# Antibody substitutions against an Lrp/AsnC family regulator

The target is an Lrp/AsnC family transcriptional regulator from a Candidatus Bathyarchaeota archaeon.

Target sequence: MNLKSGSEDEVCEALTEYPEVKEVAVIYGEYDALIKVKTENMKSLDTFIIEKLRSIPNIFLTATMLIAKQYK

Starting antibody Fv, numbered sequentially along each chain: VH: QVQLVESGGGVVQPGRSLRLSCAASGFTFSDYNMHWVRQAPGKGLEWVAIIYSDGETKYYADSVKGRFTISRDNSKNTLHLQMNSLRAEDTAIYYCARLGGPYGDGGTLRYDAVWGQGTTVTVSS VL: QSVLTQPPSVSEAPRQRVTISCSGSSSNIGRGTVNWYQQFPGKAPKLLIYYSNNRASGVSDRFSGSKSGTSASLAISGLQSEDEAYYYCAAKDLSTGATVFGGGTKLTVL

This is the structural model for those sequences.
């Protein structure tokens, strides 16, 4: 996620209140923050992104990556 | 108009159980994570437990873990605290509290906390 | 033992300014935001400040909050007798979702 400068703590702390959101971090690099999201299926993920995530102010770019297999 | 009302407090002996309830009104209860916070006589605030809006994700203070169970019924707008194996140190006013913003609020980061007036639990022999 | 450290009491004359400190750690204040609550004796707490520096609805602009590193401050200017109360800082433990409180500070207006 790319966030408005100076809003990282407010946005990230709000996301910790979301039951689908399992991890939240402010990061260095091309993106400002990373969240790990768990949903039951692809339809639930799309609903979460459209109705919950994109409704938060100061998030102006998101990139989604699906975990195909987790080793740790 | 936003309101939280606790009930179920009383005087009990150590080792006994009580069940606290909290009725919510004036807001969309199912959008919020809910907390119990207690205050022993003459002491500060102590966080007890949280239950998330999904009704499944729960966390407890170490002092109550294994003895207390938080639950909610989103269809009835009620929060509960089942307190088992009560001890003298559990004596406190117990507050039902909304301490965070709504889940999926349509883009505002503004919120206001809501506290009930509390229900008193006294554990004495 | 509160997780966040506040002075047990502060006092100041009317119309003066007072600050109440709140000291935490990198696991709470250092990673997130700080709320402040006002509690009159026999009453439930009331939110004053959220997200470290935003005033709750209906709260006088005499109240302001700030955060730096692992510490936060509540400032009250133009002290009035009705400001006598207990004040608590609070932060979220971002590893557990728990709310952690300071021990509270009793404000006395002299």
């Amino acid at each position: 996620m790319n966030l408005k400068s100076g809003s990282e703590d407010e946005v990230c702390e709000a996301l910790t209140e979301y039951p689908e959101v399992k991890e939240v971090a402010v990061i260095y690099g091309e993106y400002d923050a990373l969240i790990k999201v768990k949903t039951e299926n692809m339809k639930s993920l799309d609903t979460f992104i459209i109705e919950k995530l994109r409704s938060i102010p100061n998030i102006f770019l998101t990139a989604t990556m699906l975990i195909a297999k987790q080793y740790k | 108009q936003v309101q939280l009302v606790e009930s179920g407090g009383g005087v009990v002996q150590p080792g006994r159980s009580l069940r606290l309830s909290c009725a919510a009104s004036g807001f969309t209860f199912s959008d919020y994570n809910m907390h119990w916070v207690r205050q022993a006589p003459g002491k500060g605030l102590e966080w007890v437990a949280i239950i998330y809006s999904d009704g499944e994700t729960k966390y407890y203070a170490d002092s109550v873990k294994g003895r207390f169970t938080i639950s909610r019924d989103n269809s009835k707008n009620t929060l509960h605290l089942q307190m088992n194996s009560l001890r003298a140190e559990d004596t406190a006013i117990y507050y039902c509290a909304r301490l965070g913003g709504p889940y999926g609020d349509g883009g505002t980061l503004r919120y206001d906390a809501v506290w009930g007036q509390g229900t008193t639990v006294t554990v004495s022999s | 033992q509160s997780v966040l450290t506040q002075p047990p009491s502060v006092s100041e004359a009317p119309r003066q300014r007072v600050t109440i400190s709140c000291s935490g750690s990198s696991s709470n204040i250092g990673r997130g935001t700080v709320n402040w609550y006002q509690q009159f004796p026999g009453k439930a707490p009331k939110l004053l400040i959220y997200y470290s520096n935003n005033r709750a609805s209906g709260v006088s602009d005499r109240f302001s909050g700030s955060k730096s590193g692992t510490s936060a401050s509540l400032a009250i200017s133009g002290l009035q007798s009705e400001d006598e109360a207990y004040y608590y800082c609070a932060a979220k433990d971002l590893s557990t979702g728990a709310t952690v409180f300071g021990g509270g500070t009793k404000l006395t207006v002299l």

Every structure and binding effect here comes from a prediction model, so each is presumably a reasonable guess, but none is a measurement.

## Mutant 1

In CDR-H3, heavy-chain Tyr103 lies against target Tyr18, Pro19, Glu20 and Lys52 and hydrogen-bonds to Glu20, while heavy-chain Asp105 makes no lasting contact. What does p.Tyr103Leu/p.Asp105Ser do?

Prediction: The pair is favored by the calculation and becomes the current lead. Leu103 rests against target Glu17 and Tyr18, and Ser105 grazes Glu51 and Ser55. Leucine may fit more snugly, or removing a negative charge near Glu51 may help; neither substitution can be credited alone.

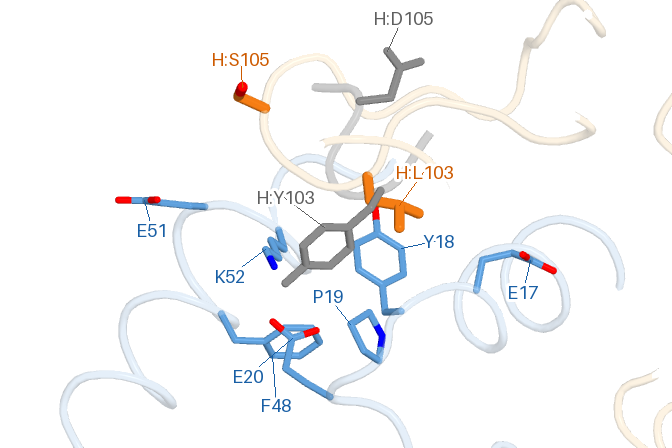
Heavy-chain p.Tyr103Leu/p.Asp105Ser near target Glu17, Tyr18, Glu51 and Lys52, with old side chains gray, new ones orange and target residues blue. The close-ups each come from a single predicted structure, whose polar contacts are dashed; the description keeps to bonds found in a majority of the models.

## Mutant 2

Heavy-chain Arg110, also in CDR-H3, has no regular partner on the target. Does p.Arg110Lys matter?

Prediction: Predicted binding is essentially unchanged, and the current lead stays. Lysine keeps the positive charge and likewise stays clear of the target, which probably explains the tolerance.

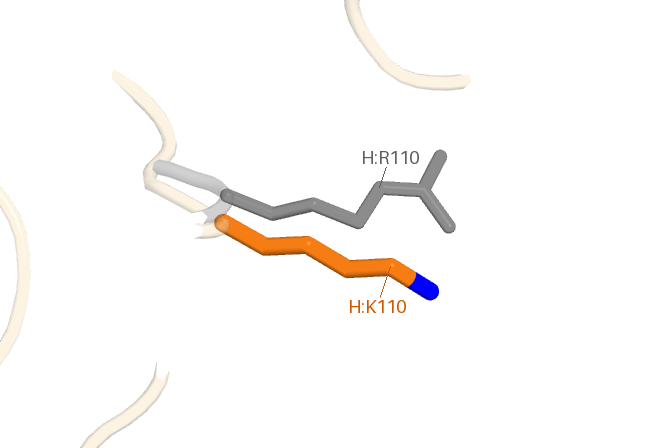
Heavy-chain p.Arg110Lys, with no target residue close enough to draw.

## Mutant 3

Heavy-chain Ser53 in CDR-H2 brushes target Pro19, and light-chain Tyr51 in CDR-L2 leans on target Glu10. How does heavy-chain p.Ser53Leu/light-chain p.Tyr51Ile fare?

Prediction: It ranks far worse and is dropped. No reliable binding arrangement emerges, so the new contacts are unknown. Leucine could crowd Pro19, or isoleucine could be a poor replacement for the broad tyrosine ring.

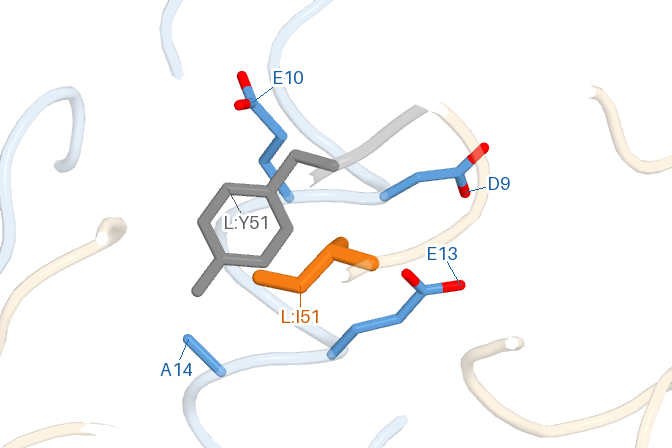
Light-chain p.Tyr51Ile near target Asp9, Glu10, Glu13 and Ala14.

## Mutant 4

Heavy-chain Ser105 lightly touches target Glu51 and Ser55. Light-chain Lys92 in CDR-L3 hydrogen-bonds to target Thr16 and forms a salt bridge with Glu17. What follows from heavy-chain p.Ser105Leu/light-chain p.Lys92Val?

Prediction: Predicted affinity is much lower, so neither is kept. The model cannot place this antibody with confidence. Valine can make neither of lysine's polar interactions, a plausible cause, although the bulkier Leu105 may contribute.

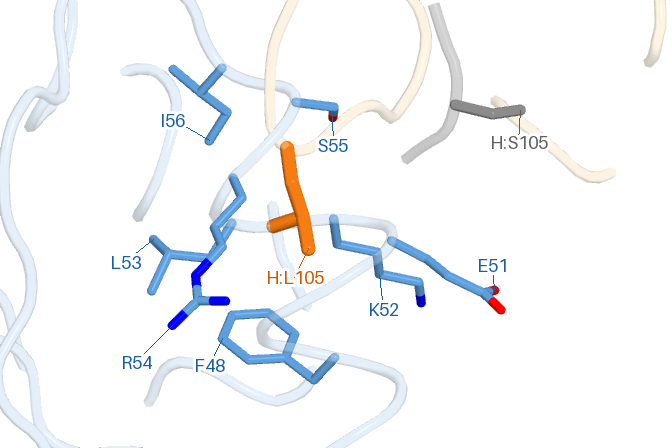
Heavy-chain p.Ser105Leu, laid onto the earlier design's pose, near target Glu51, Lys52 and Ser55.

## Mutant 5

Light-chain Tyr51 sits against target Glu10. What happens with p.Tyr51Asp alone?

Prediction: The substitution is strongly disfavored by the calculation and is discarded. The complex has no trustworthy pose. Aspartate would bring a negative charge to an acidic helix, and both it and the isoleucine of mutant 3 lack the ring, suggesting that aromatic packing matters here.

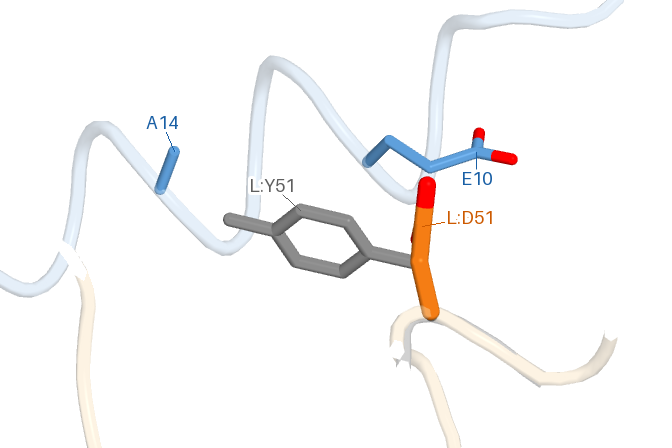
Light-chain p.Tyr51Asp, laid onto the earlier design's pose, near target Glu10 and Ala14.

## Mutant 6

Heavy-chain Thr57 in CDR-H2 only just reaches target Pro19. How does the larger side chain of p.Thr57Tyr compare?

Prediction: Predicted binding is weaker, and the current lead stands. Tyr57 does settle against Pro19, while light-chain Tyr51 gains contact with target Glu13 and light-chain Leu94 with Thr16. However, heavy-chain Tyr52 loses its hydrogen bond to the Thr16 backbone and its contact with Glu17, and heavy-chain Asp54 leaves Pro19. The new ring seems to displace more useful interactions than it adds.

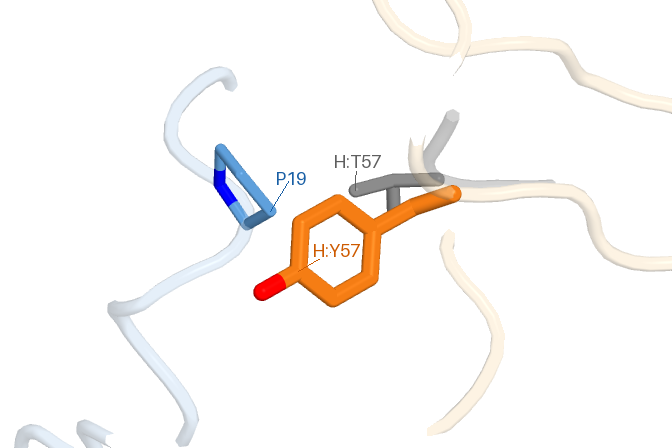
Heavy-chain p.Thr57Tyr beside target Pro19, with the old binder laid onto the new pose.

## Mutant 7

In CDR-H3, the backbone of heavy-chain Gly104 hydrogen-bonds to target Tyr18, and heavy-chain Leu109 nestles against target Glu10, Val11 and Pro57. What is the effect of p.Gly104Tyr/p.Leu109Pro?

Prediction: This mutant ranks worse and is set aside. Tyr104 lies against target Tyr18 and Lys52 without the backbone bond, and Pro109 loses hold of the target. The antibody shifts, bringing light-chain Tyr51 against Glu13 but separating heavy-chain Tyr52 from the Thr16 backbone, light-chain Thr33 from Glu10 and light-chain Lys67 from its salt-bridge partner Asp9. Removing glycine and adding proline both restrict a backbone, so either could have reshaped the loop.

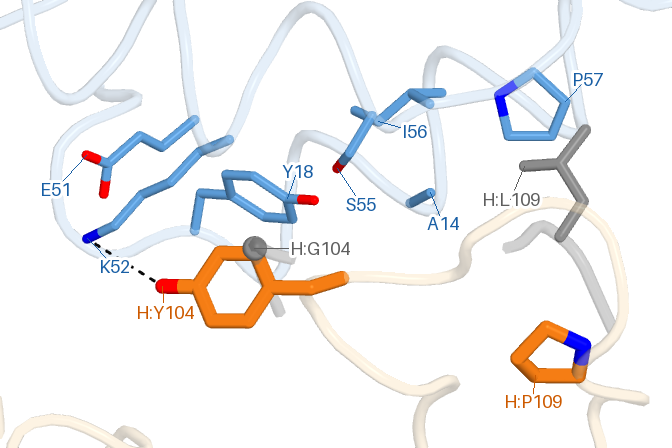
Heavy-chain p.Gly104Tyr/p.Leu109Pro near target Ala14, Tyr18, Lys52 and Pro57.

## Mutant 8

Light-chain Thr33 in CDR-L1 touches target Asp9 and Glu10 and hydrogen-bonds to Glu13 through both backbone and side chain. What does p.Thr33Arg do among these acidic residues?

Prediction: It is predicted to weaken binding greatly and is not retained. The calculation finds no convincing docking. Despite its complementary charge, arginine is probably too long for a spot where threonine bonds at close range.

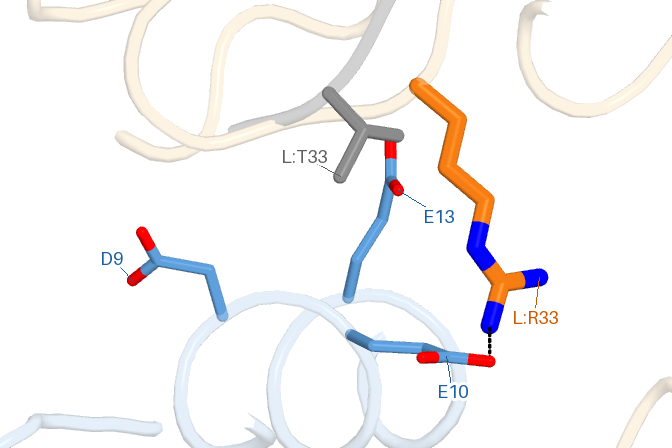
Light-chain p.Thr33Arg near target Asp9, Glu10 and Glu13.

## Mutant 9

Heavy-chain Tyr52 in CDR-H2 hydrogen-bonds to the target's Thr16 backbone and covers Glu17, Tyr18 and Pro19. Heavy-chain Leu103 also meets Glu17 and Tyr18. Where does p.Tyr52Arg/p.Leu103Ile rank?

Prediction: It ranks far worse, leaving the current lead in place. Its position on the target is unresolved. Flexible arginine may not reproduce tyrosine's flat face and well-placed hydroxyl, though isoleucine's branching near the backbone could also disturb the fit.

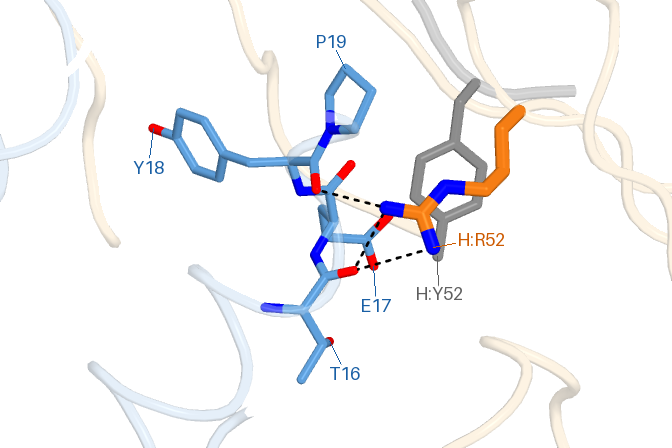
Heavy-chain p.Tyr52Arg near target Thr16, Glu17, Tyr18 and Pro19.

## Mutant 10

Heavy-chain Asn33 in CDR-H1 hydrogen-bonds to both the backbone and side chain of target Glu17, while heavy-chain Leu109 contacts target Glu10, Val11 and Pro57. What comes of p.Asn33Tyr/p.Leu109Ile?

Prediction: Predicted binding is far weaker, and both are abandoned. There is no dependable complex to inspect. A bulky tyrosine is unlikely to preserve the compact amide's bonds to Glu17, but the altered shape at position 109 may share responsibility.

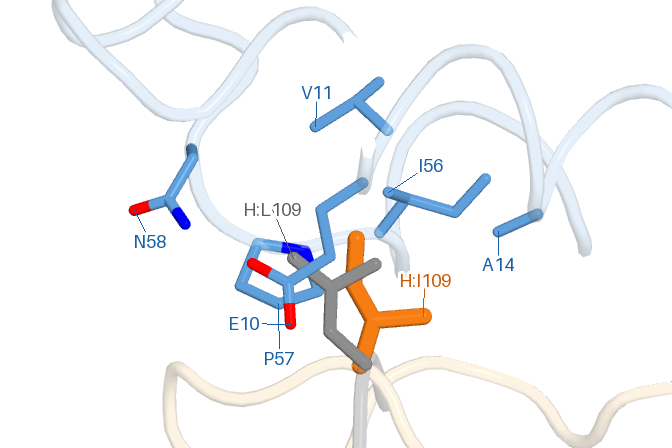
Heavy-chain p.Leu109Ile near target Glu10, Val11, Ile56 and Pro57.

## Mutant 11

Heavy-chain Asn33 bonds to target Glu17, and heavy-chain Tyr52 spans target Thr16 through Pro19. How does shrinking both with p.Asn33Ser/p.Tyr52Ser turn out?

Prediction: The pair is disfavored by the calculation and goes no further. Ser33 touches target Pro19, Ser52 skims Pro19 and Glu20, and the original hydrogen bonds vanish as the antibody moves. Heavy-chain Asp31 gains a backbone bond to target Lys52 and heavy-chain Ile50 meets Pro19, but heavy-chain Asp54 trades Pro19 for the like-charged Glu20. Heavy-chain Leu103 and Leu109 lose Glu17 and Pro57, respectively. The serines appear too short to hold the original alignment.

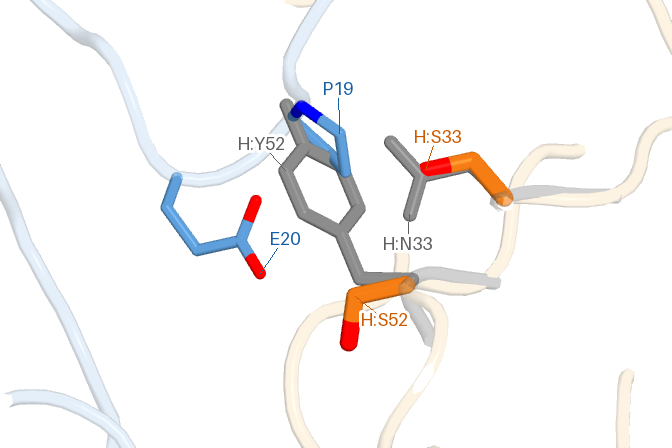
Heavy-chain p.Asn33Ser/p.Tyr52Ser near target Pro19 and Glu20, with the old binder laid onto the new pose.

## Mutant 12

Light-chain Leu94 in CDR-L3 makes only glancing contact with target Thr16. What does p.Leu94Phe change?

Prediction: Predicted affinity is higher, and this mutant becomes the current lead. Phe94 lies across target Glu13 and Thr16, about one helical turn apart. Its ring probably covers nonpolar parts of these side chains that leucine could hardly reach.

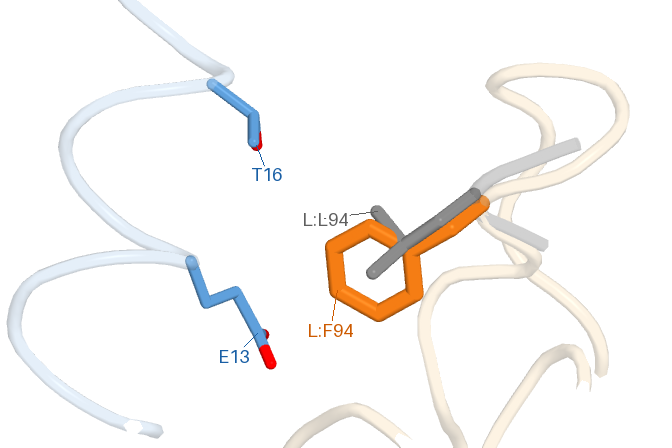
Light-chain p.Leu94Phe beside target Glu13 and Thr16.

## Mutant 13

Heavy-chain Tyr52 still bonds to the target's Thr16 backbone and covers Glu17 through Pro19, whereas heavy-chain Thr57 now has no persistent contact. How does p.Tyr52Asn/p.Thr57Met perform?

Prediction: The calculation strongly disfavors it, so the current lead remains. The binding geometry is too uncertain to read. Asparagine can hydrogen-bond but lacks tyrosine's reach and surface. Every replacement of Tyr52 so far has ranked worse, which suggests the ring matters, although each came with a second substitution.

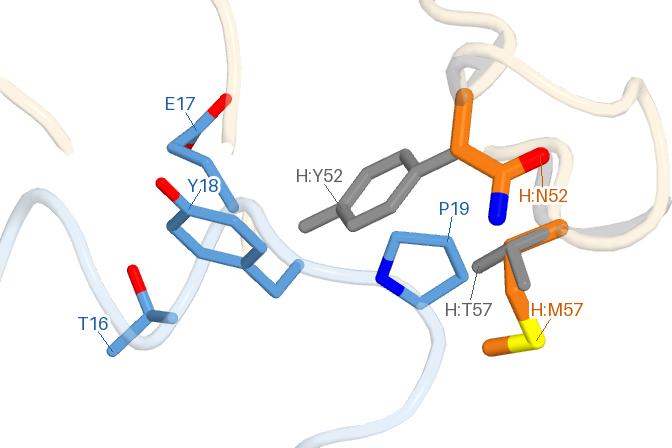
Heavy-chain p.Tyr52Asn/p.Thr57Met, laid onto the earlier design's pose, near target Thr16 through Pro19.

## Mutant 14

Light-chain Lys92 makes polar links to target Thr16 and Glu17, and light-chain Phe94 covers target Glu13 and Thr16. What results from p.Lys92Leu/p.Phe94Ile?

Prediction: Predicted affinity is far lower, and neither carries forward. The model settles on no credible arrangement. As in mutant 4, a hydrophobic residue removes the charge that paired with Glu17, though losing the Phe94 ring may add to the cost.

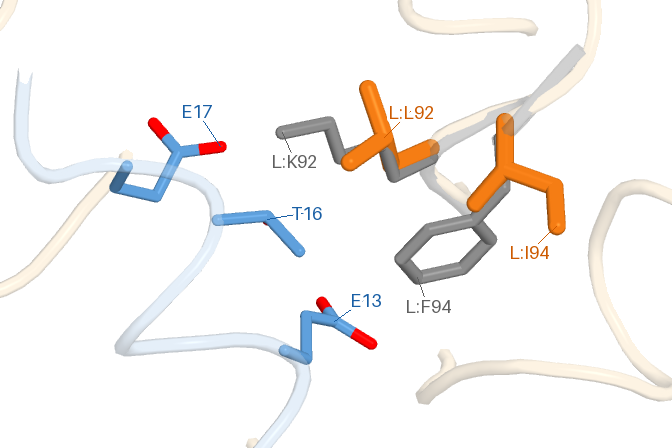
Light-chain p.Lys92Leu/p.Phe94Ile, laid onto the earlier design's pose, near target Glu13, Thr16 and Glu17.

## Mutant 15

Light-chain Thr96 in CDR-L3 does not consistently touch the target. Does p.Thr96Ser make a difference?

Prediction: It ranks about level with the current lead, which is retained. Serine also stays off the target, so the missing methyl group presumably has little role at the interface.

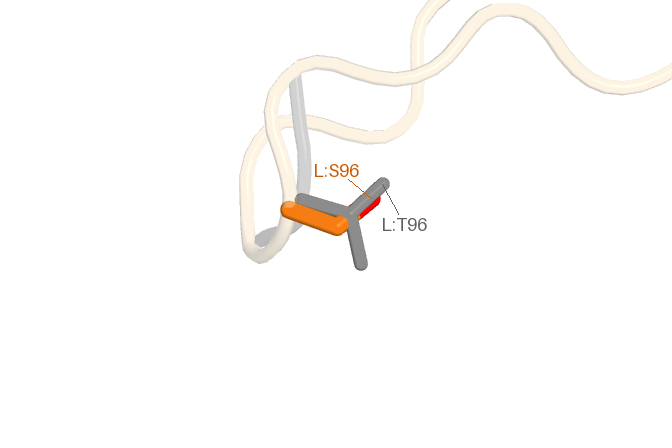
Light-chain p.Thr96Ser, with no target residue near enough to show.

## Mutant 16

Heavy-chain Ser105 now just grazes target Glu51. What is the effect of p.Ser105Asn?

Prediction: Predicted binding holds roughly steady, and serine stays. Asn105 makes no lasting contact, suggesting that the light touch on Glu51 contributes little.

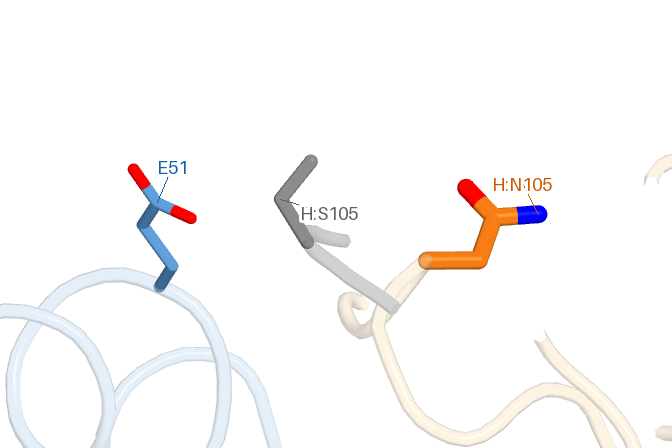
Heavy-chain p.Ser105Asn near target Glu51.

## Mutant 17

Light-chain Gly97 in CDR-L3 has no stable contact with the target. How does p.Gly97Asn fare?

Prediction: It is predicted to strengthen binding and becomes the current lead. Asn97 does not engage the target either, so the contacts leave the gain unexplained. An effect on loop shape is possible but speculative.

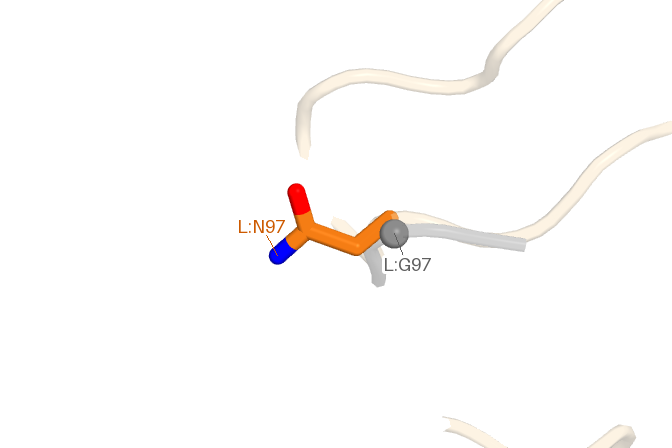
Light-chain p.Gly97Asn, with no target residue within drawing range.

## The final design

The best design overall is mutant 17, carrying heavy-chain p.Tyr103Leu/p.Asp105Ser and light-chain p.Leu94Phe/p.Gly97Asn. It ranks far better than the starting antibody, and its predicted interface is moderately confident.

Final sequences: VH: QVQLVESGGGVVQPGRSLRLSCAASGFTFSDYNMHWVRQAPGKGLEWVAIIYSDGETKYYADSVKGRFTISRDNSKNTLHLQMNSLRAEDTAIYYCARLGGPLGSGGTLRYDAVWGQGTTVTVSS VL: QSVLTQPPSVSEAPRQRVTISCSGSSSNIGRGTVNWYQQFPGKAPKLLIYYSNNRASGVSDRFSGSKSGTSASLAISGLQSEDEAYYYCAAKDFSTNATVFGGGTKLTVL

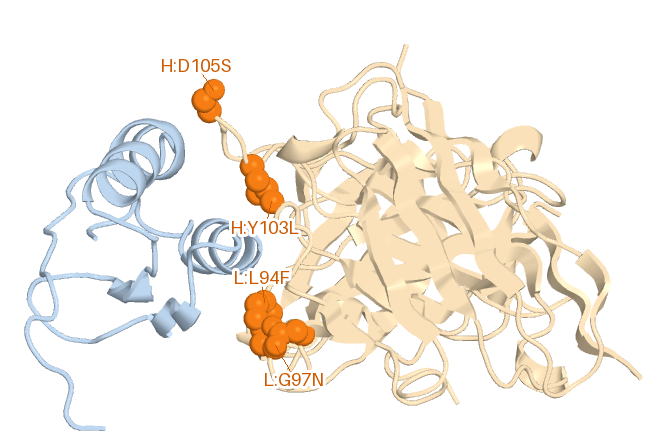
The whole final complex, with the target pale blue, the binder pale orange and side chains that differ from the start as orange spheres.

## What this target wants from a binder

Along the target's acidic helix from Asp9 to Glu17, the predictions favor precisely placed polar groups. Light-chain Lys67, in the framework, pairs with Asp9, and light-chain Lys92 with Glu17. Compact hydrogen-bonding side chains, light-chain Thr33 and heavy-chain Asn33, hold Glu13 and Glu17, respectively.

They also favor aromatic rings: light-chain Tyr51 against Glu10, light-chain Phe94 across Glu13 and Thr16, and heavy-chain Tyr52 over Thr16 through Pro19. In CDR-H3, Leu103 rests on target Glu17 and Tyr18 and bonds through its backbone to Lys52, Gly107 makes a backbone bond to Ser55, and Leu109 fits against Glu10, Val11, Ile56 and Asn58. Either serine or asparagine suits heavy-chain position 105, and asparagine is favored over glycine at light-chain position 97 for unclear reasons.

The clearest things to avoid, each tested alone, are aspartate at light-chain position 51, arginine at light-chain position 33 and tyrosine at heavy-chain position 57. Paired substitutions also argue, less firmly, against replacing heavy-chain Asn33, Tyr52 or Leu109, or light-chain Lys92. The predictions favor added bulk or charge only where it leaves the existing hydrogen bonds and salt bridges intact.